Biochemist: A tryptophan in this nanobody's CDR2 lies across a largely nonpolar patch of its target, a bacterial DUF3764 domain-containing protein.

The target is: MHCMSVTSVIKVKINVPFSQWAKDFDSELAAERHFEFGIKPLFRGVSTTDPSEIMIIHQHPEGAAGQFMGKYGEWIASHGVLLETAEVSEWSA

The starting nanobody is: QVQLQESGGGLVQPGSSLRLSCAASGFTSKIKSSHWVRQAPGKGPEWVSSILKYWGYTNYATSVKGRFSISRDNPSKTLYLQMNSLRPEDSAVYYCAARTRGVADGTLSAFDYRGQGTQVTVSS

Structure prediction before any mutation:
Amino acid sequence: MHCMSVTSVIKVKINVPFSQWAKDFDSELAAERHFEFGIKPLFRGVSTTDPSEIMIIHQHPEGAAGQFMGKYGEWIASHGVLLETAEVSEWSA
Amino acid sequence: QVQLQESGGGLVQPGSSLRLSCAASGFTSKIKSSHWVRQAPGKGPEWVSSILKYWGYTNYATSVKGRFSISRDNPSKTLYLQMNSLRPEDSAVYYCAARTRGVADGTLSAFDYRGQGTQVTVSS
């Protein structure tokens, strides 16, 4: 049985400035927590037309994003992420 | 078009459990989050619980946390609310509701769809 790797493209709103959110996203703690679930961040950026909208691209094992959010969703929300605004697509190669 | 239909309400004694169901049909792939909202007689609507489409992230009002559990069965397109340790103040019409759009400017939008409701009455 093979564990499939997927790429998640996430668009979501934040209620703090992008530079503040990005410091949390780029933090050593965030890297450790991503690594715990095999999540590799590939991209993080902000919309050129809406400064409250960010895009995150992760590569991770199938199911890992849900496990991560189950454990750390409140922590993610504490960084200003409005989780109910999320739009997610998953891709495989 | 999304259609939502609640069921499972009833008259129960304090301390009892009930499981509410909400069957979704139509264009359900566009639902981003599903919710339970309740309204008691003479009161405004009270948000109870939500579950996001993505990751299955759940959240609860403080008044029900630890007693109620929201879940979703994706194959049957059914949302559930397991209500344990029911109290008289839980008596209300319970509605399931859905959002299909994100918020603008960081404020939450109104629900896009809502069912007809199911009555829960908790009395001795």

What surrounds that tryptophan?

Structural biologist: All structures and binding effects here are computed, not measured, and may be mistaken. Numbering sequentially along each chain, without an antibody scheme, it is binder W55, resting on target I10, A65, G66, M69, A86 and V88. Binder L52, Y54 and Y57 flank it, while K32 in CDR1 pairs with target E87.

Biochemist: How does the binder mutant Y54N/G106F affect recognition?

Structural biologist: Y54 lies against target A86, E87 and V88, while G106 in CDR3 has no lasting contact. Predicted recognition improves greatly, making this the parent for subsequent mutations. N54 hydrogen-bonds to the target's A86 backbone and still meets V88, and F106 grazes target E84. Either the new bond or the added ring could help, but their effects aren't separated.

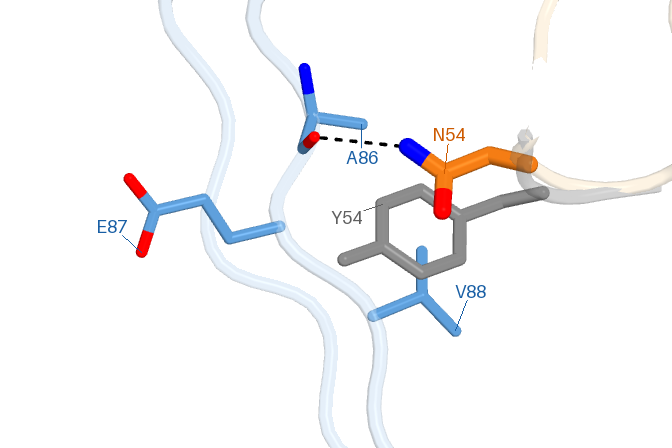
Y54N beside target A86, E87 and V88, with the old side chain gray, the new one orange and target residues blue. In every panel, a dashed line is a polar contact in that particular model; the discussion ignores those that don't recur across predictions.

Biochemist: Does binding go down after L52N/G102N?

Structural biologist: L52 rests on target L83 and E84, and G102 in CDR3 brushes target E84 and T85. Yes, predicted binding drops sharply. No reliable bound arrangement emerges, so I can only infer that polar asparagine may be a poor replacement for leucine against target L83.

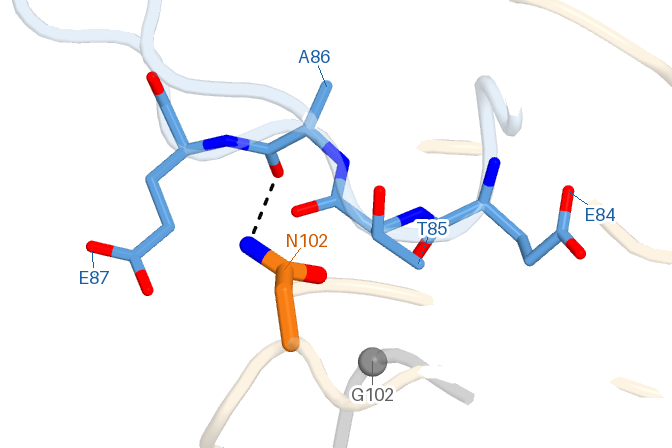
G102N near target E84, T85, A86 and E87.

Biochemist: Does binding get worse or better with G102S/V103S?

Structural biologist: Both CDR3 residues only skim target E84 and T85. Most likely neither, by the prediction, so the parent stays. S102 meets target T85 and hydrogen-bonds to the A86 backbone, while S103 bonds backbone to backbone with target E84. Binder W55 also gains target L83, and binder N59 bonds to E84. The cost of stripping water from polar groups may offset these additions.

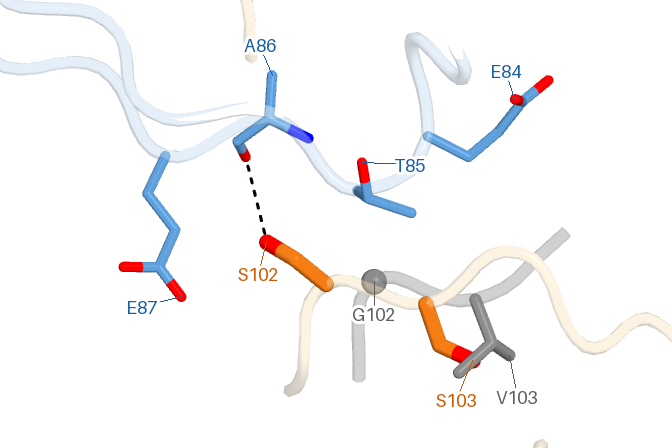
G102S/V103S alongside target E84, T85, A86 and E87.

Biochemist: Does L52D/Y57K/F106H hold onto the target as well as the parent?

Structural biologist: L52 sits against target L83 and E84, Y57 against target G73 and L83, and F106 just reaches E84. No, it is predicted to hold far less well, with no dependable placement. Putting charges on both binder residues that cover L83 is a plausible cause.

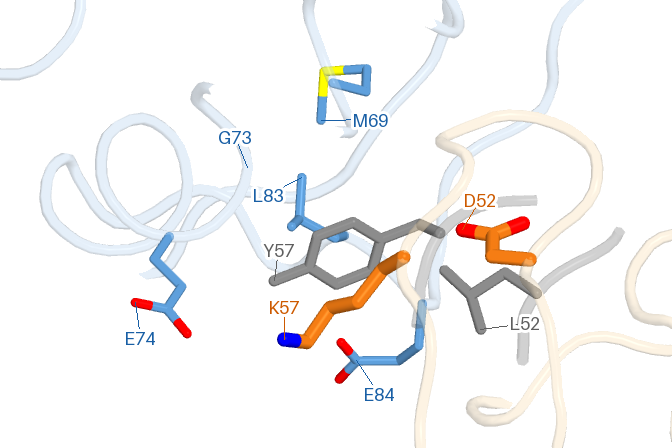
L52D/Y57K with target M69, G73, E74, L83 and E84.

Biochemist: Does N54D/Y57F/G102V raise, lower or preserve binding?

Structural biologist: N54 bonds to the target's A86 backbone and touches V88, Y57 covers target G73 and L83, and G102 skims target E84 and T85. It lowers predicted binding severely, leaving the complex unresolved. Aspartate loses asparagine's hydrogen-bond donor and brings negative charge near target E87, though the lost hydroxyl at 57 or bulk at 102 could also matter.

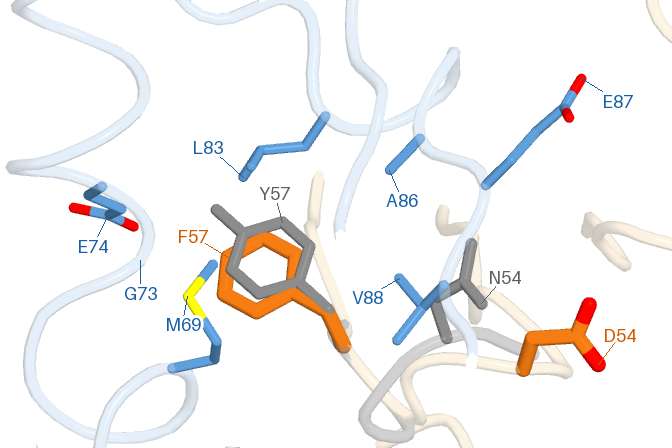
N54D/Y57F overlaid on the parent's pose, with target M69, G73, L83, A86, E87 and V88.

Biochemist: What does Y57P/G102D/V103I do to recognition?

Structural biologist: Y57 leans on target G73 and L83, while G102 and V103 lightly touch target E84 and T85. Predicted recognition suffers badly, and there are no trustworthy contacts to inspect. Proline removes the aromatic ring and constrains the backbone, and aspartate approaches an acidic surface, so either may be responsible.

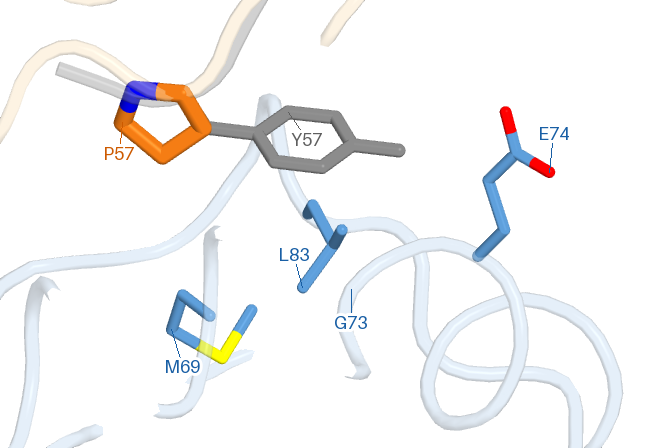
Y57P superimposed on the parent's pose, near target M69, G73, E74 and L83.

Biochemist: After N54Y/R99K/G102S, does binding fall?

Structural biologist: N54 contacts the target's A86 backbone and V88, R99 in CDR3 has no stable partner, and G102 brushes target E84 and T85. No, predicted binding rises instead, and this becomes the parent. The restored Y54 spans target A86, E87 and V88 and hydrogen-bonds to E87. S102 fits against target T85 and E87, bonding to E87 and the A86 backbone. K99 grazes target E84, which gains hydrogen bonds from binder S50 and the V103 backbone. This wider network probably helps, though no single mutation can take the credit.

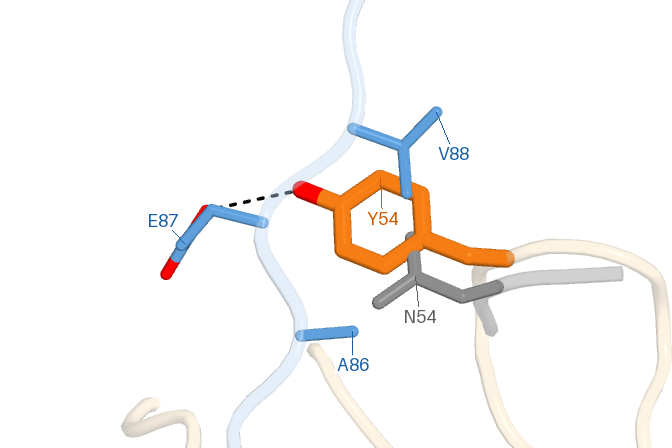
N54Y against target A86, E87 and V88.

Biochemist: Is binding better or worse with K32S/Y57K?

Structural biologist: K32 forms a salt bridge with target E87, and Y57 lies on target G73 and L83. Much worse, the prediction says, with no convincing bound position. Serine cannot keep the salt bridge, and lysine replaces a broad ring with a flexible, charged chain. Both losses may count.

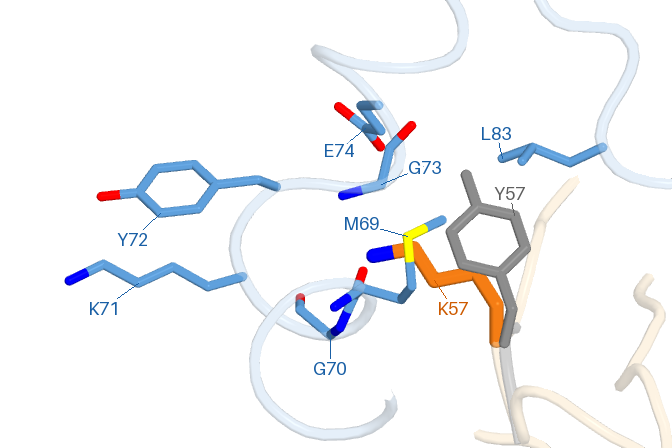
Y57K placed on the parent's pose, beside target M69 through E74 and L83.

Biochemist: Does K32E/L52R/V103H keep the parent's grip?

Structural biologist: K32 pairs with target E87, L52 covers target L83 and E84, and V103 shares a backbone hydrogen bond with E84. No, the expected grip is far weaker, and its geometry is uncertain. Glutamate at 32 probably repels E87, while arginine may fit poorly in leucine's place.

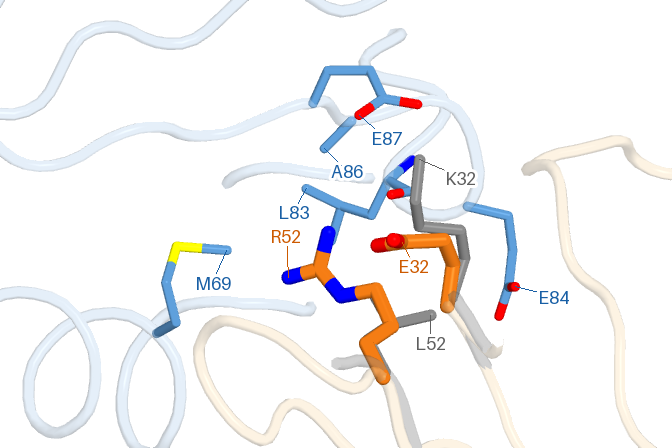
K32E/L52R overlaid on the parent's pose, with target M69, L83, E84, A86 and E87.

Biochemist: Is binding raised, lowered or preserved by H35N/S50H/F106R?

Structural biologist: All three face target E84: H35 in CDR1 grazes it, S50 in CDR2 hydrogen-bonds to it, and F106 now rests against it. Predicted binding is raised, and this mutant becomes the parent. N35 has no persistent contact, but H50 both presses against E84 and hydrogen-bonds to it, while binder R106 and K99 form salt bridges with it. Surrounding the carboxylate with donors and positive charge likely explains the combined gain.

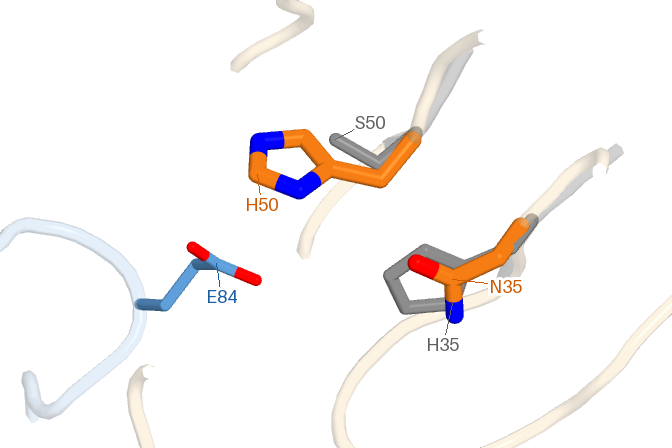
H35N/S50H around target E84.

Biochemist: How does recognition respond to Y54F/Y57I?

Structural biologist: Y54 spans target A86 to V88 and bonds to E87, while Y57 now covers target M69, G73 and L83. Modelled recognition suffers greatly. F54 keeps only V88, I57 loses G73, and binder W55 loses target L83 and A86. Both replacements are hydrophobic, so the tyrosines' shape or hydroxyl groups seem to matter too.

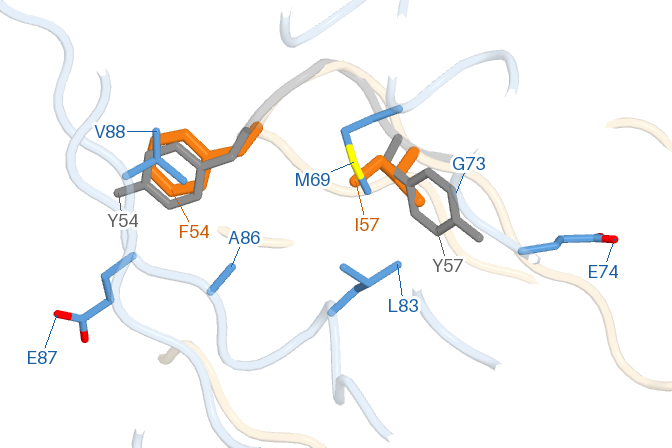
Y54F/Y57I among target M69, G73, L83, A86, E87 and V88.

Biochemist: Does binding decline after K32N/H50Y/L52K?

Structural biologist: K32 bridges to target E87, H50 bonds to target E84, and L52 contacts target L83 and E84. Yes, computed binding declines steeply. N32 merely brushes target A86, and Y50 touches E84 without the hydrogen bond. K52 bonds to the target backbone at E84 and A86 but leaves L83. Binder Y54 loses its E87 bond, and W55 loses L83 and A86. The new backbone bonds apparently cannot repay those losses.

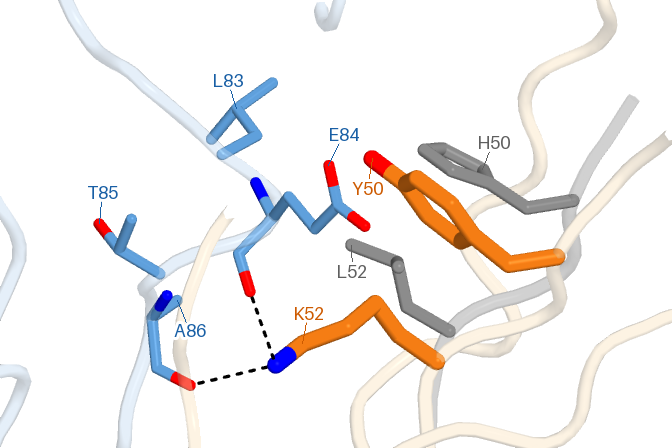
H50Y/L52K beside target L83, E84, T85 and A86.

Biochemist: With S34Y/H50S/A110S, does binding get worse or better?

Structural biologist: H50 nestles against target E84 and bonds to it, whereas S34 in CDR1 and A110 in CDR3 make no consistent contact. Worse, most likely, on this prediction. Y34 and S110 still lack steady partners, S50 scarcely reaches E84, and binder K99 loses its salt bridge there. That points to histidine supporting the E84 network, although indirect effects from the other mutations remain possible.

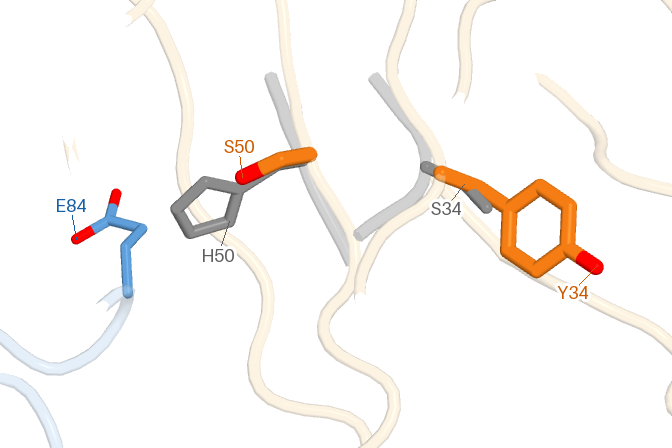
S34Y/H50S with target E84.

Biochemist: Does L52Q/V103T/A104G hold on as well as before?

Structural biologist: L52 lies on target L83 and E84, V103 bonds to the E84 backbone, and A104 in CDR3 skims target E84 and T85. No, its predicted hold is much weaker. Q52 trades its packing for a bond to the E84 backbone, T103 loses its backbone bond, and G104 remains marginal. Binder W55 also leaves L83, so uncovering that target leucine may be part of the cost.

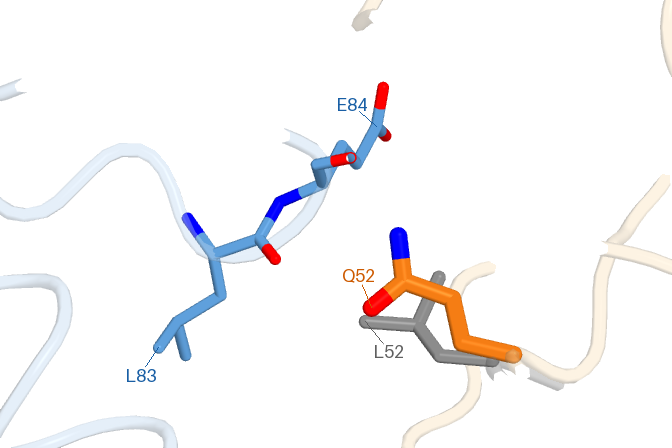
L52Q next to target L83 and E84.

Biochemist: Would L52R/N59D raise, lower or preserve binding?

Structural biologist: L52 covers target L83 and E84, and N59 in CDR2 just reaches target E74. It lowers expected binding greatly. R52 touches E84 and bonds to the target backbone at L83, E84 and A86, yet neither it nor binder W55 packs against L83. D59 has no lasting contact. Polar bonds again seem a poor exchange for nonpolar packing, though the added negative charge could also hurt.

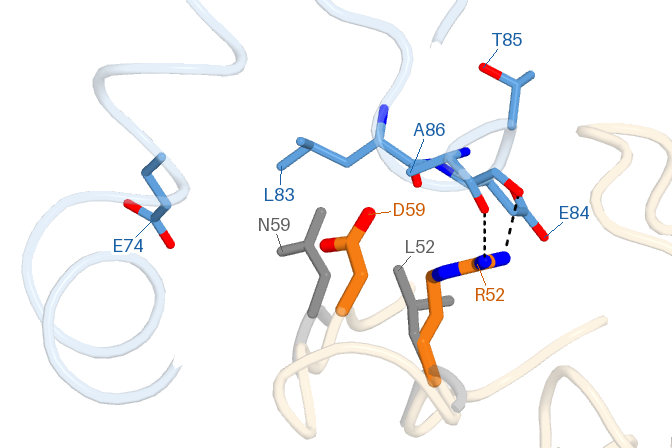
L52R/N59D with target E74, L83, E84, T85 and A86.

Biochemist: What is the effect of Y57H/V103Y on recognition?

Structural biologist: Y57 rests on target M69, G73 and L83, and V103 makes its backbone bond with target E84. Predicted recognition suffers heavily. H57 loses M69, and Y103 only grazes target E84 and T85. Binder W55 loses L83, and the salt bridge from framework K65 to target E74 disappears. A smaller ring at 57 or a bulkier one at 103 may shift how the nanobody sits.

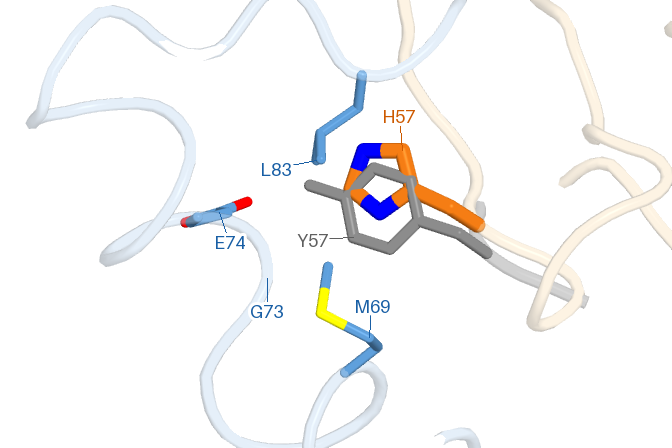
Y57H near target M69, G73, E74 and L83.

Biochemist: Which design comes out best overall?

Structural biologist: The one carrying H35N/S50H/R99K/G102S/G106R relative to the start. It is predicted to bind far better than the starting nanobody, and its interface is modelled with confidence.

Its sequence is: QVQLQESGGGLVQPGSSLRLSCAASGFTSKIKSSNWVRQAPGKGPEWVSHILKYWGYTNYATSVKGRFSISRDNPSKTLYLQMNSLRPEDSAVYYCAAKTRSVADRTLSAFDYRGQGTQVTVSS

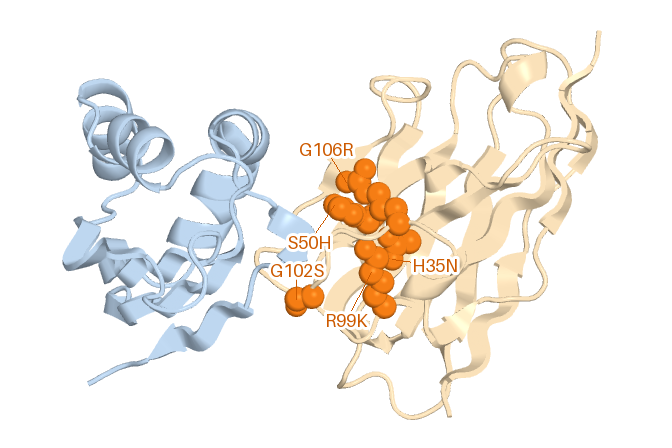
The whole final complex, with the target pale blue, the binder pale orange and side chains that differ from the start as orange spheres.

Biochemist: So what does this target want from a binder?

Structural biologist: The predictions favor a nonpolar and aromatic core in CDR2. Binder L52, W55 and Y57 together cover target L83, with the rings extending to M69, and Y54 lies along target A86 to V88. Asparagine also serves at 54 in one favorable mutant. The case for W55 rests on contacts alone, since it is never mutated.

Around that core, they favor donors and positive charges facing the target's glutamates: binder H50, K99 and R106 at E84, binder K32, Y54 and a small polar S102 at E87, and binder K65 at E74. Binder V103 adds a backbone bond to target E84.

They disfavor polar or charged residues at binder position 52, replacing Y57 or K32, and adding acidic side chains near this acidic surface, although each is seen only alongside other mutations. Above all, they argue against gaining hydrogen bonds at the expense of the packing around target L83.